Client: My target is a putative orphan protein from Flavobacteriaceae, possibly just one domain of it: MKSIKIVAIMSILGMLFMTQTSNAQRRVVVKKPHRTVVRTTSPRVVYKRPTPVVRSVRTLPATAVVIKRNGVRYHYYNGRYYRYNRGRYVIVTAPRGVRIKVLPVGYRIIVIAGRPYFYFQGVYYVSVNNGYKVVEAPDNIIVYELPEEAEQVEIDGKTFYEYDAKLYKVVTTPEGKGFKIVGDLEE

The starting design is a 68-residue minibinder: QTPEEKRHQQMDQALQNYERQLQQVEQEAARKGWSEEEKRRRKQEAVQNLAREDDRIEEDYEREKAQQ

The predicted pose of the binder on its target:
């Protein structure tokens, strides 16, 4: 398990003499709470949730698939990824580059710059030969739901959602409330 | 052929149709000298076609799974 100190720094004085863009927000680092919680030293980053309960189950259906990625064993079932630990299957974020044969029911197709992505519960896929591969979330994508594991955070008084090291901002679209990727969170 | 295999094959075909449509838009734009705005509009039609095919594929899949 990793413990990470998280620091976000903004210069208030510089904003009076310089035009600053929201690009600085793309470098906020936030500690993920599912293993070890490391409190940020920045007064501007506030988690709305305390230490989250680790989601796990004792069994998976027989149709669950074993996937190995970079020497790590994962179990996949219906859009969710698990690692076996001490008698339980613990939900984890989808590893990049993992391939699955069958998209989960409820996926959405989202096209960015002509390229289609398949989205489900915070996970982004592209079609490959004989299946689908987990890829990095594309810049500026808007999705219409986030997984339950997404955490609400406040940064400089503004509300965002964090999942899998991505920051999402709530936006209003003609199709309703959406979540737009506006930055990455660094370790 | 399982419903999951059929679903994947149908999606592969829809993606191929989408790519072909994009290529046709680029070729036609070059031949006719379309503005970037006209080219974008035609590419949006291709996106809409893909979205409709996706909806149909999912409806068919859900129906087949409901019969099992």
């Amino acid at each position: 398990m990793k413990s990470i100190k998280i620091v976000a720094i903004m210069s208030i004085l510089g904003m009076l003499f310089m035009t600053q863009t929201s690009n600085a927000q793309r470098r906020v680092v936030v500690k993920k709470p599912h293993r070890t919680v490391v409190r940020t030293t920045s007064p501007r980053v506030v988690y709305k949730r305390p230490t989250p309960v680790v989601r796990s189950v004792r069994t998976l259906p027989a149709t669950a698939v074993v996937i190995k990625r970079n020497g790590v064993r994962y179990h996949y079932y219906n859009g969710r990824y698990y690692r076996y630990n001490r008698g339980r299957y613990v939900i984890v974020t989808a590893p990049r580059g993992v391939r699955i044969k069958v998209l989960p029911v409820g996926y959405r197709i989202i096209v960015i710059a002509g390229r289609p992505y398949f989205y489900f519960q915070g996970v982004y896929y592209v079609s490959v030969n004989n299946g689908y591969k987990v890829v990095e979330a594309p810049d500026n994508i808007i999705v219409y739901e986030l997984p339950e594991e997404a955490e609400q955070v406040e940064i400089d008084g503004k509300t965002f959602y964090e999942y899998d090291a991505k920051l999402y901002k709530v936006v209003t679209t003609p199709e309703g409330k959406g979540f737009k990727i506006v930055g990455d969170l660094e370790e | 052929q399982t419903p999951e295999e059929k679903r994947h094959q149908q999606m592969d075909q829809a993606l191929q149709n989408y790519e072909r449509q994009l290529q046709q838009v680029e070729q036609e734009a070059a031949r006719k000298g379309w503005s970037e705005e006209e080219k974008r509009r035609r590419k949006q039609e291709a996106v809409q076609n893909l979205a409709r095919e996706d909806d149909r594929i999912e409806e068919d899949y859900e129906r087949e799974k409901a019969q099992q």

How does it sit?

Consultant: Two helices lie against the target's strands and nearby loops. All structures and binding effects here are computed predictions, with nothing measured.

On helix 1, E4 touches target V102, R7 hydrogen-bonds to the backbone of target L103 and P104, and H8 to target G131 and Y132. M11 rests on target Y107, I109 and F118, L15 on target P116 and F118, and Y18 reaches target G114 and P116. On helix 2, V47 meets target V111 and L50 meets target P116, while D54 and E58 hydrogen-bond to target Y107.

Client: What does R7L/V47L/L50N do?

Consultant: It is predicted to impair binding severely, and no reliable pose emerges. Leucine cannot make R7's side-chain hydrogen bonds, V47L adds bulk against target V111, and L50N puts a polar amide by target P116. Any of these could be responsible.

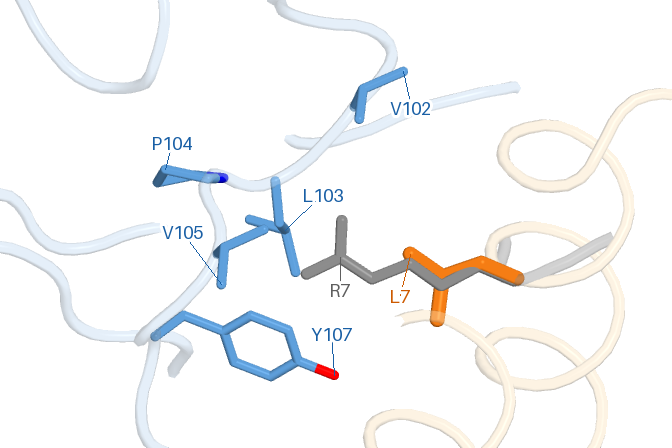
R7L overlaid on the earlier pose near target L103, P104 and Y107, with the old side chain gray, the new one orange and target residues blue. Here and below, any dashes link polar atoms that lie close in one sampled model; some don't hold up in repeat predictions, and the text doesn't count them.

Client: And H8E?

Consultant: This variant ranks worse, with an uncertain placement. The histidine on helix 1 both packs against and hydrogen-bonds to target G131 and Y132. In this setting, a flexible, charged glutamate apparently cannot stand in for the ring.

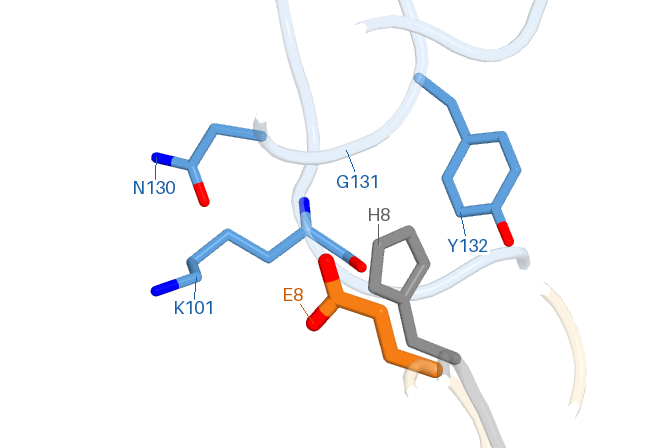
H8E with target K101, N130, G131 and Y132.

Client: How does D12F fare?

Consultant: It is predicted to boost binding greatly, and becomes the working design. Both side chains only graze target S127 from helix 1, so the contacts do not explain the gain. Removing a charge beside the interface or steadying the helix might contribute.

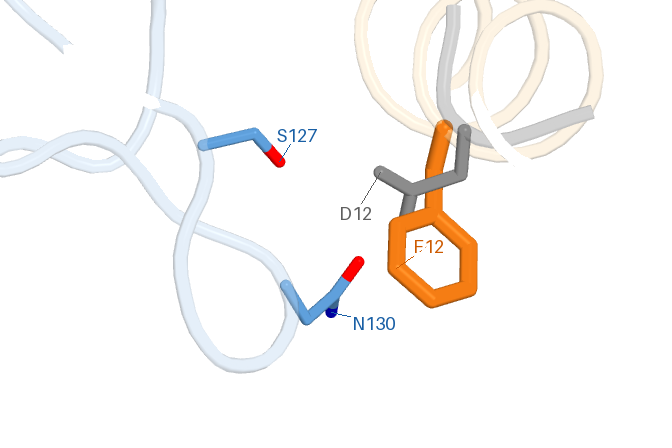
D12F beside target S127 and N130.

Client: What about D54F on top of that?

Consultant: That is far less likely to bind, by the model, and has no dependable pose. D54 hydrogen-bonds to target Y107 and lies against target I109. Phenylalanine gives up that bond, and its ring may be hard to accommodate among the present neighbors.

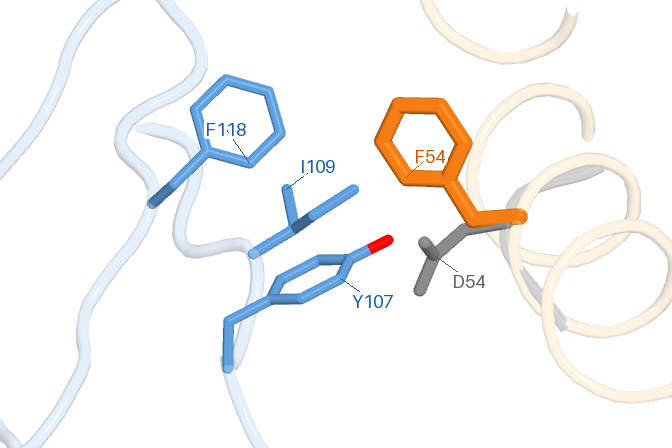
D54F superimposed on the earlier pose, with target Y107, I109 and F118.

Client: Does D60E matter?

Consultant: Predicted binding is essentially unchanged, so D60 stays. The mutation lengthens an acidic side chain on helix 2, and neither version keeps in contact with the target.

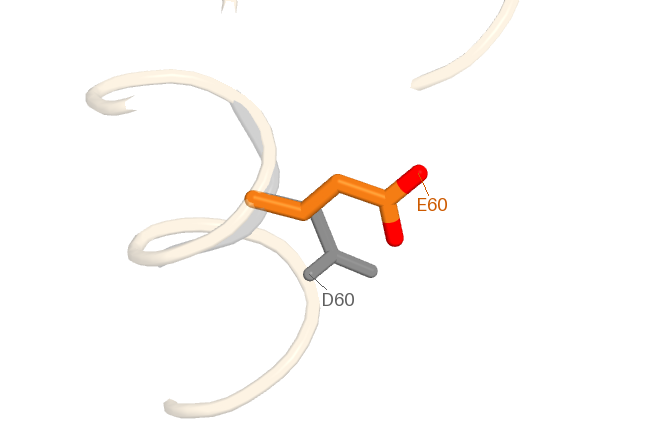
D60E, with the old binder overlaid on the new pose and no target residue near enough to draw.

Client: What happens with A51L?

Consultant: It is predicted to improve binding, and joins D12F in the working design. The small alanine on helix 2 has no lasting contact, whereas leucine reaches target I109. It probably fills spare room and buries more of that hydrophobic strand residue.

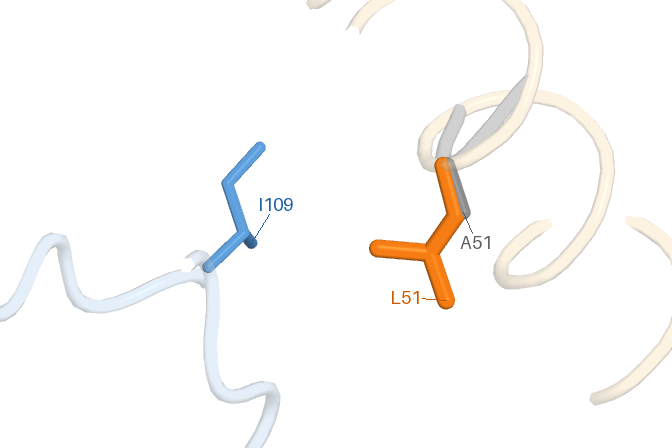
A51L near target I109, with the old binder superimposed on the new pose.

Client: And M11Q/L50K/L51T?

Consultant: Predicted binding is sharply diminished, with no trustworthy pose. In the working design, M11 covers target I109 and F118, L50 covers target P116, and L51 covers target I109. Making them all more polar likely strips away too much hydrophobic packing, though their separate effects are unknown.

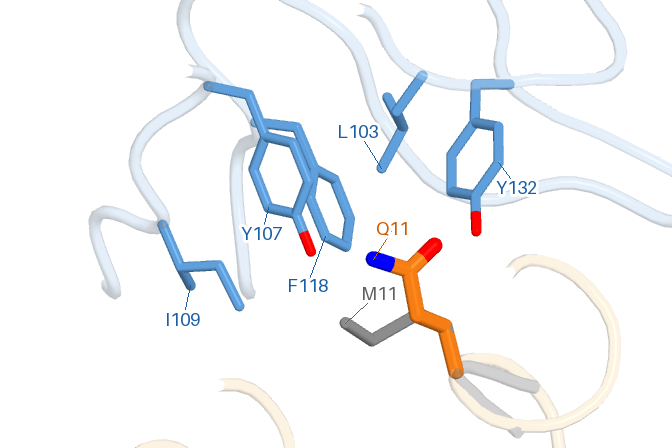
M11Q placed on the earlier pose among target L103, Y107, I109, F118 and Y132.

Client: How about D54F now that L51 is present?

Consultant: It ranks worse than the working design. The ring settles on target I109 and F118, but contact with target Y107 goes and the binder shifts. H8 gains contacts with target V128, N130 and G131. Meanwhile R7 loses its bond to target L103, L15 leaves target F118, and Y18 leaves target P116. The ring seems to find room at the expense of packing elsewhere.

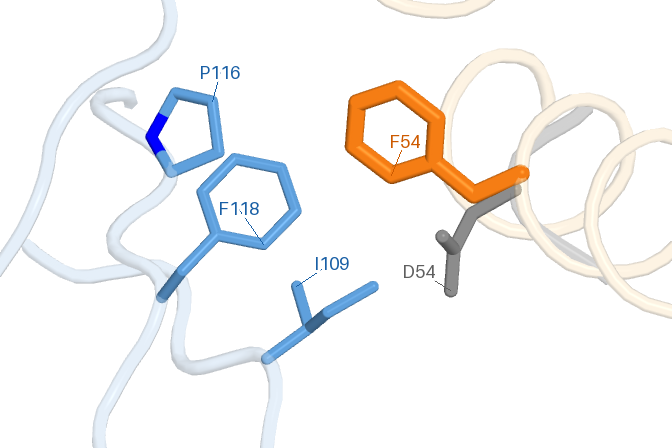
D54F with target I109, P116 and F118, the old binder overlaid on the new pose.

Client: What does R40N change?

Consultant: The variant ranks about level, and R40 is kept. Neither arginine nor asparagine engages the target steadily from this part of helix 2, which may be why losing the charge matters little.

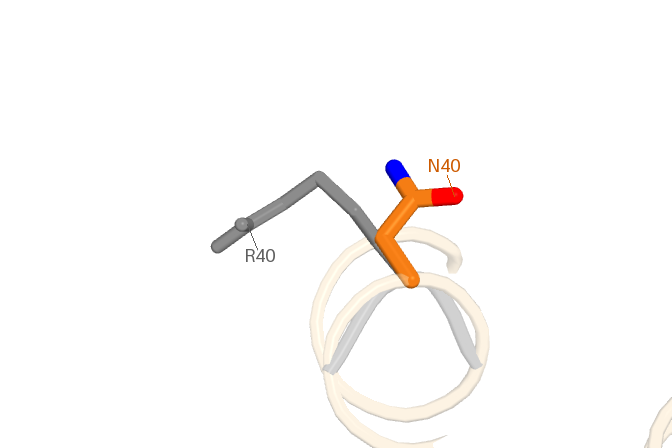
R40N, with the old binder laid over the new pose and no target residue close enough to show.

Client: And E4L?

Consultant: It is about as likely to bind, by the model, so E4 remains. Both residues touch target V102 from the start of helix 1. This peripheral contact appears to gain little from a greasier side chain.

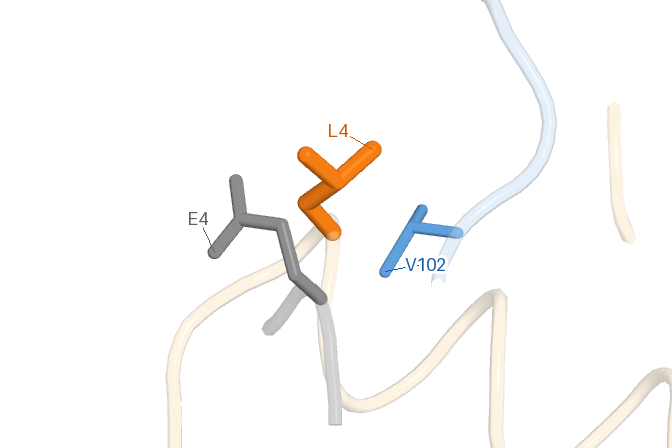
E4L next to target V102.

Client: What is the effect of L51E?

Consultant: It is predicted to diminish binding substantially. Glutamate loses leucine's contact with target I109, and although L50 now touches that residue, it does not compensate. Together with A51L, this suggests that position 51 needs hydrophobic reach, which a carboxylate supplies poorly.

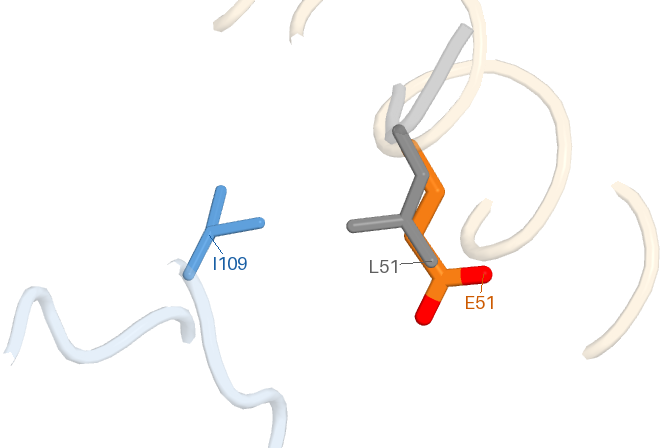
L51E beside target I109.

Client: How does L15G come out?

Consultant: It ranks far worse, and its pose is unreliable. Glycine removes the side chain that lies across target P116 and F118. It also tends to destabilize helices, so both the packing and helix 1 itself may suffer.

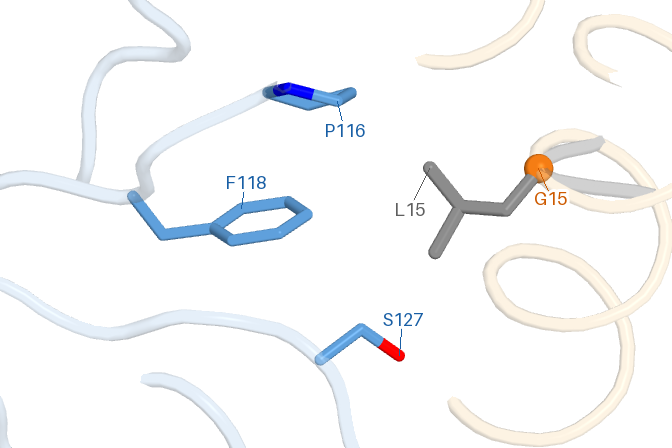
L15G overlaid on the earlier pose, with target P116, F118 and S127.

Client: What about R7L/V47N/D54A?

Consultant: The model finds it much less likely to bind and cannot place it with confidence. The mutations remove the groups through which R7 bonds to target L103 and D54 to target Y107, and make the partner of target V111 polar. Their shares of the loss cannot be separated.

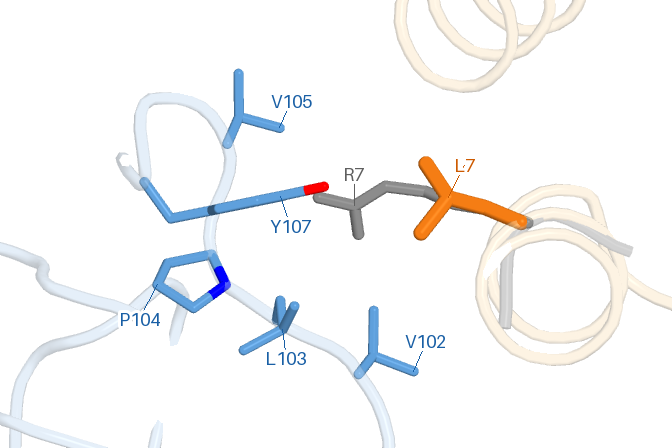
R7L superimposed on the earlier pose, near target V102, L103, P104 and Y107.

Client: And R7I/L15I/V47F?

Consultant: This is predicted to impair binding heavily, leaving no settled pose. Besides giving up R7's bond to target L103, it alters the shape of L15 against target P116 and F118 and puts a large ring by target V111. All the new residues are hydrophobic, so greasiness alone seems insufficient, but no single mutation can be blamed.

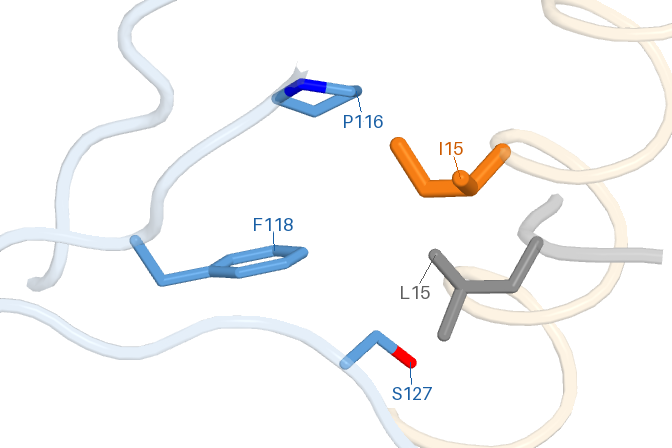
L15I with target P116, F118 and S127.

Client: What do you make of H8E/M11K/D54F?

Consultant: It is predicted to boost binding, and all three mutations enter the working design. The binder shifts, and F54 lies against target Y107, I109 and F118. K11 only brushes target Y107 and Y132, leaving the spot on target I109 and F118 that methionine held. E8 keeps a hydrogen bond to target Y132 and adds contact with target V102, while R7 loses its bond to target L103.

H8E and D54F each rank worse without these companions, so context matters. One reading is that replacing M11 frees space for F54, but no variant tests M11K alone.

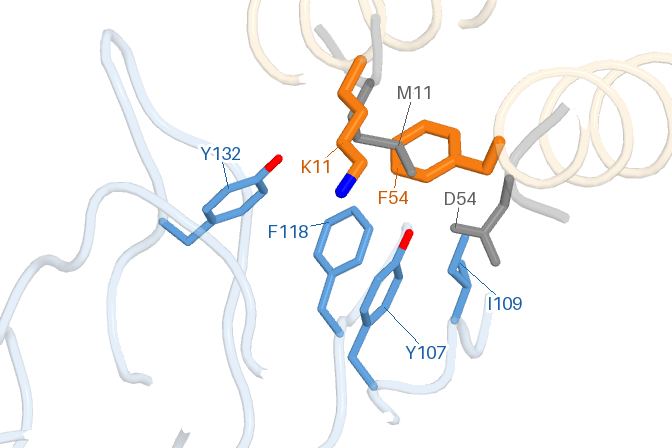
D54F and M11K with target Y107, I109, F118 and Y132.

Client: How does L15I/Y18V/L50V do?

Consultant: It ranks much worse, without a convincing pose. All the original residues touch target P116, and Y18 also hydrogen-bonds to the backbone of target G114. Valine cannot make that side-chain bond, and these beta-branched replacements generally suit helices less well. Lost reach and helix stability are both possible causes.

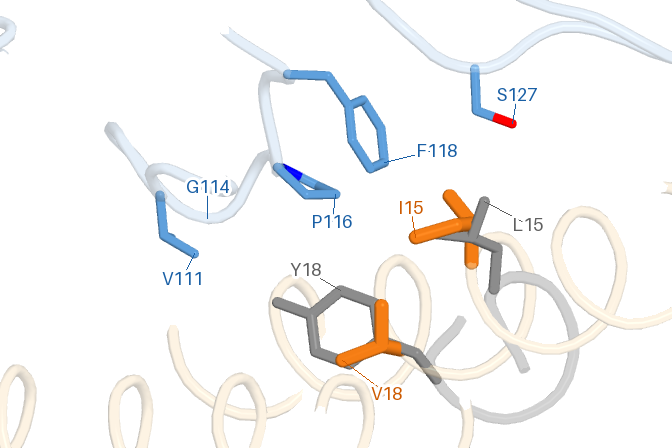
L15I and Y18V near target V111, G114, P116 and F118.

Client: And E58W?

Consultant: Predicted binding is greatly impaired. E58 on helix 2 hydrogen-bonds to target Y107 and rests against it, whereas tryptophan finds no steady partner and the binder moves. The carboxylate probably helps anchor this end of the interface.

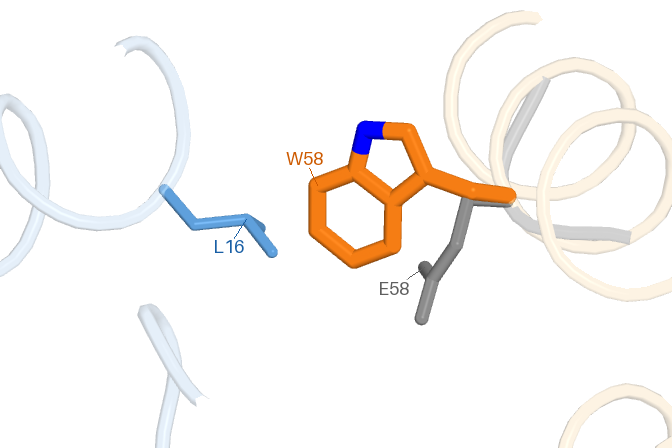
E58W with target L16, the old binder overlaid on the new pose.

Client: Which design is best overall?

Consultant: The one carrying H8E/M11K/D12F/A51L/D54F, which ranks far better than the start and has a confidently predicted interface. Its sequence is: QTPEEKREQQKFQALQNYERQLQQVEQEAARKGWSEEEKRRRKQEAVQNLLREFDRIEEDYEREKAQQ

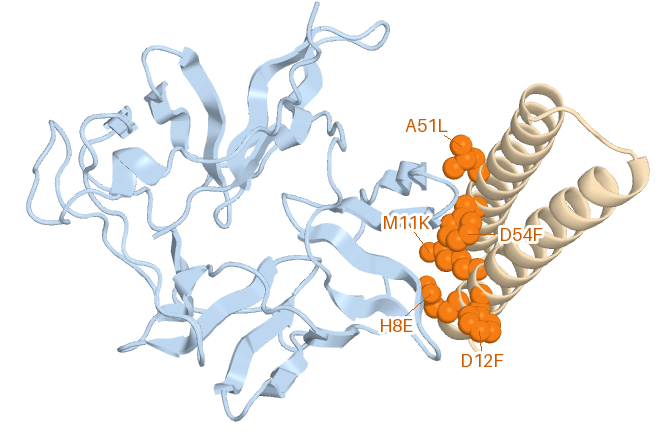
The final complex, with the target pale blue, the binder pale orange and side chains that differ from the start as orange spheres.

Client: So what does this target want from a binder?

Consultant: The predictions favor well-fitted hydrophobic cover over its strands: L15 on target P116 and F118, L51 on target I109, and F54 on target Y107, I109 and F118. That phenylalanine is favored only in the variant that also has E8 and K11. V47 and L50 extend the cover to target V111 and P116, though they are only ever mutated in groups. F12 is strongly favored too, for reasons its contacts leave open.

Around this core, the favored design places hydrogen-bonding side chains: E58 to target Y107, E8 to target Y132, and Y18 to the backbone of target G114. Positions 4, 40 and 60 tolerate the substitutions tried. The predictions argue against glycine at 15, an acid at 51, tryptophan at 58, and making several hydrophobic contacts polar or reshaping them at once. They also favor judging neighboring mutations together, since one that hurts alone can belong to a better combination.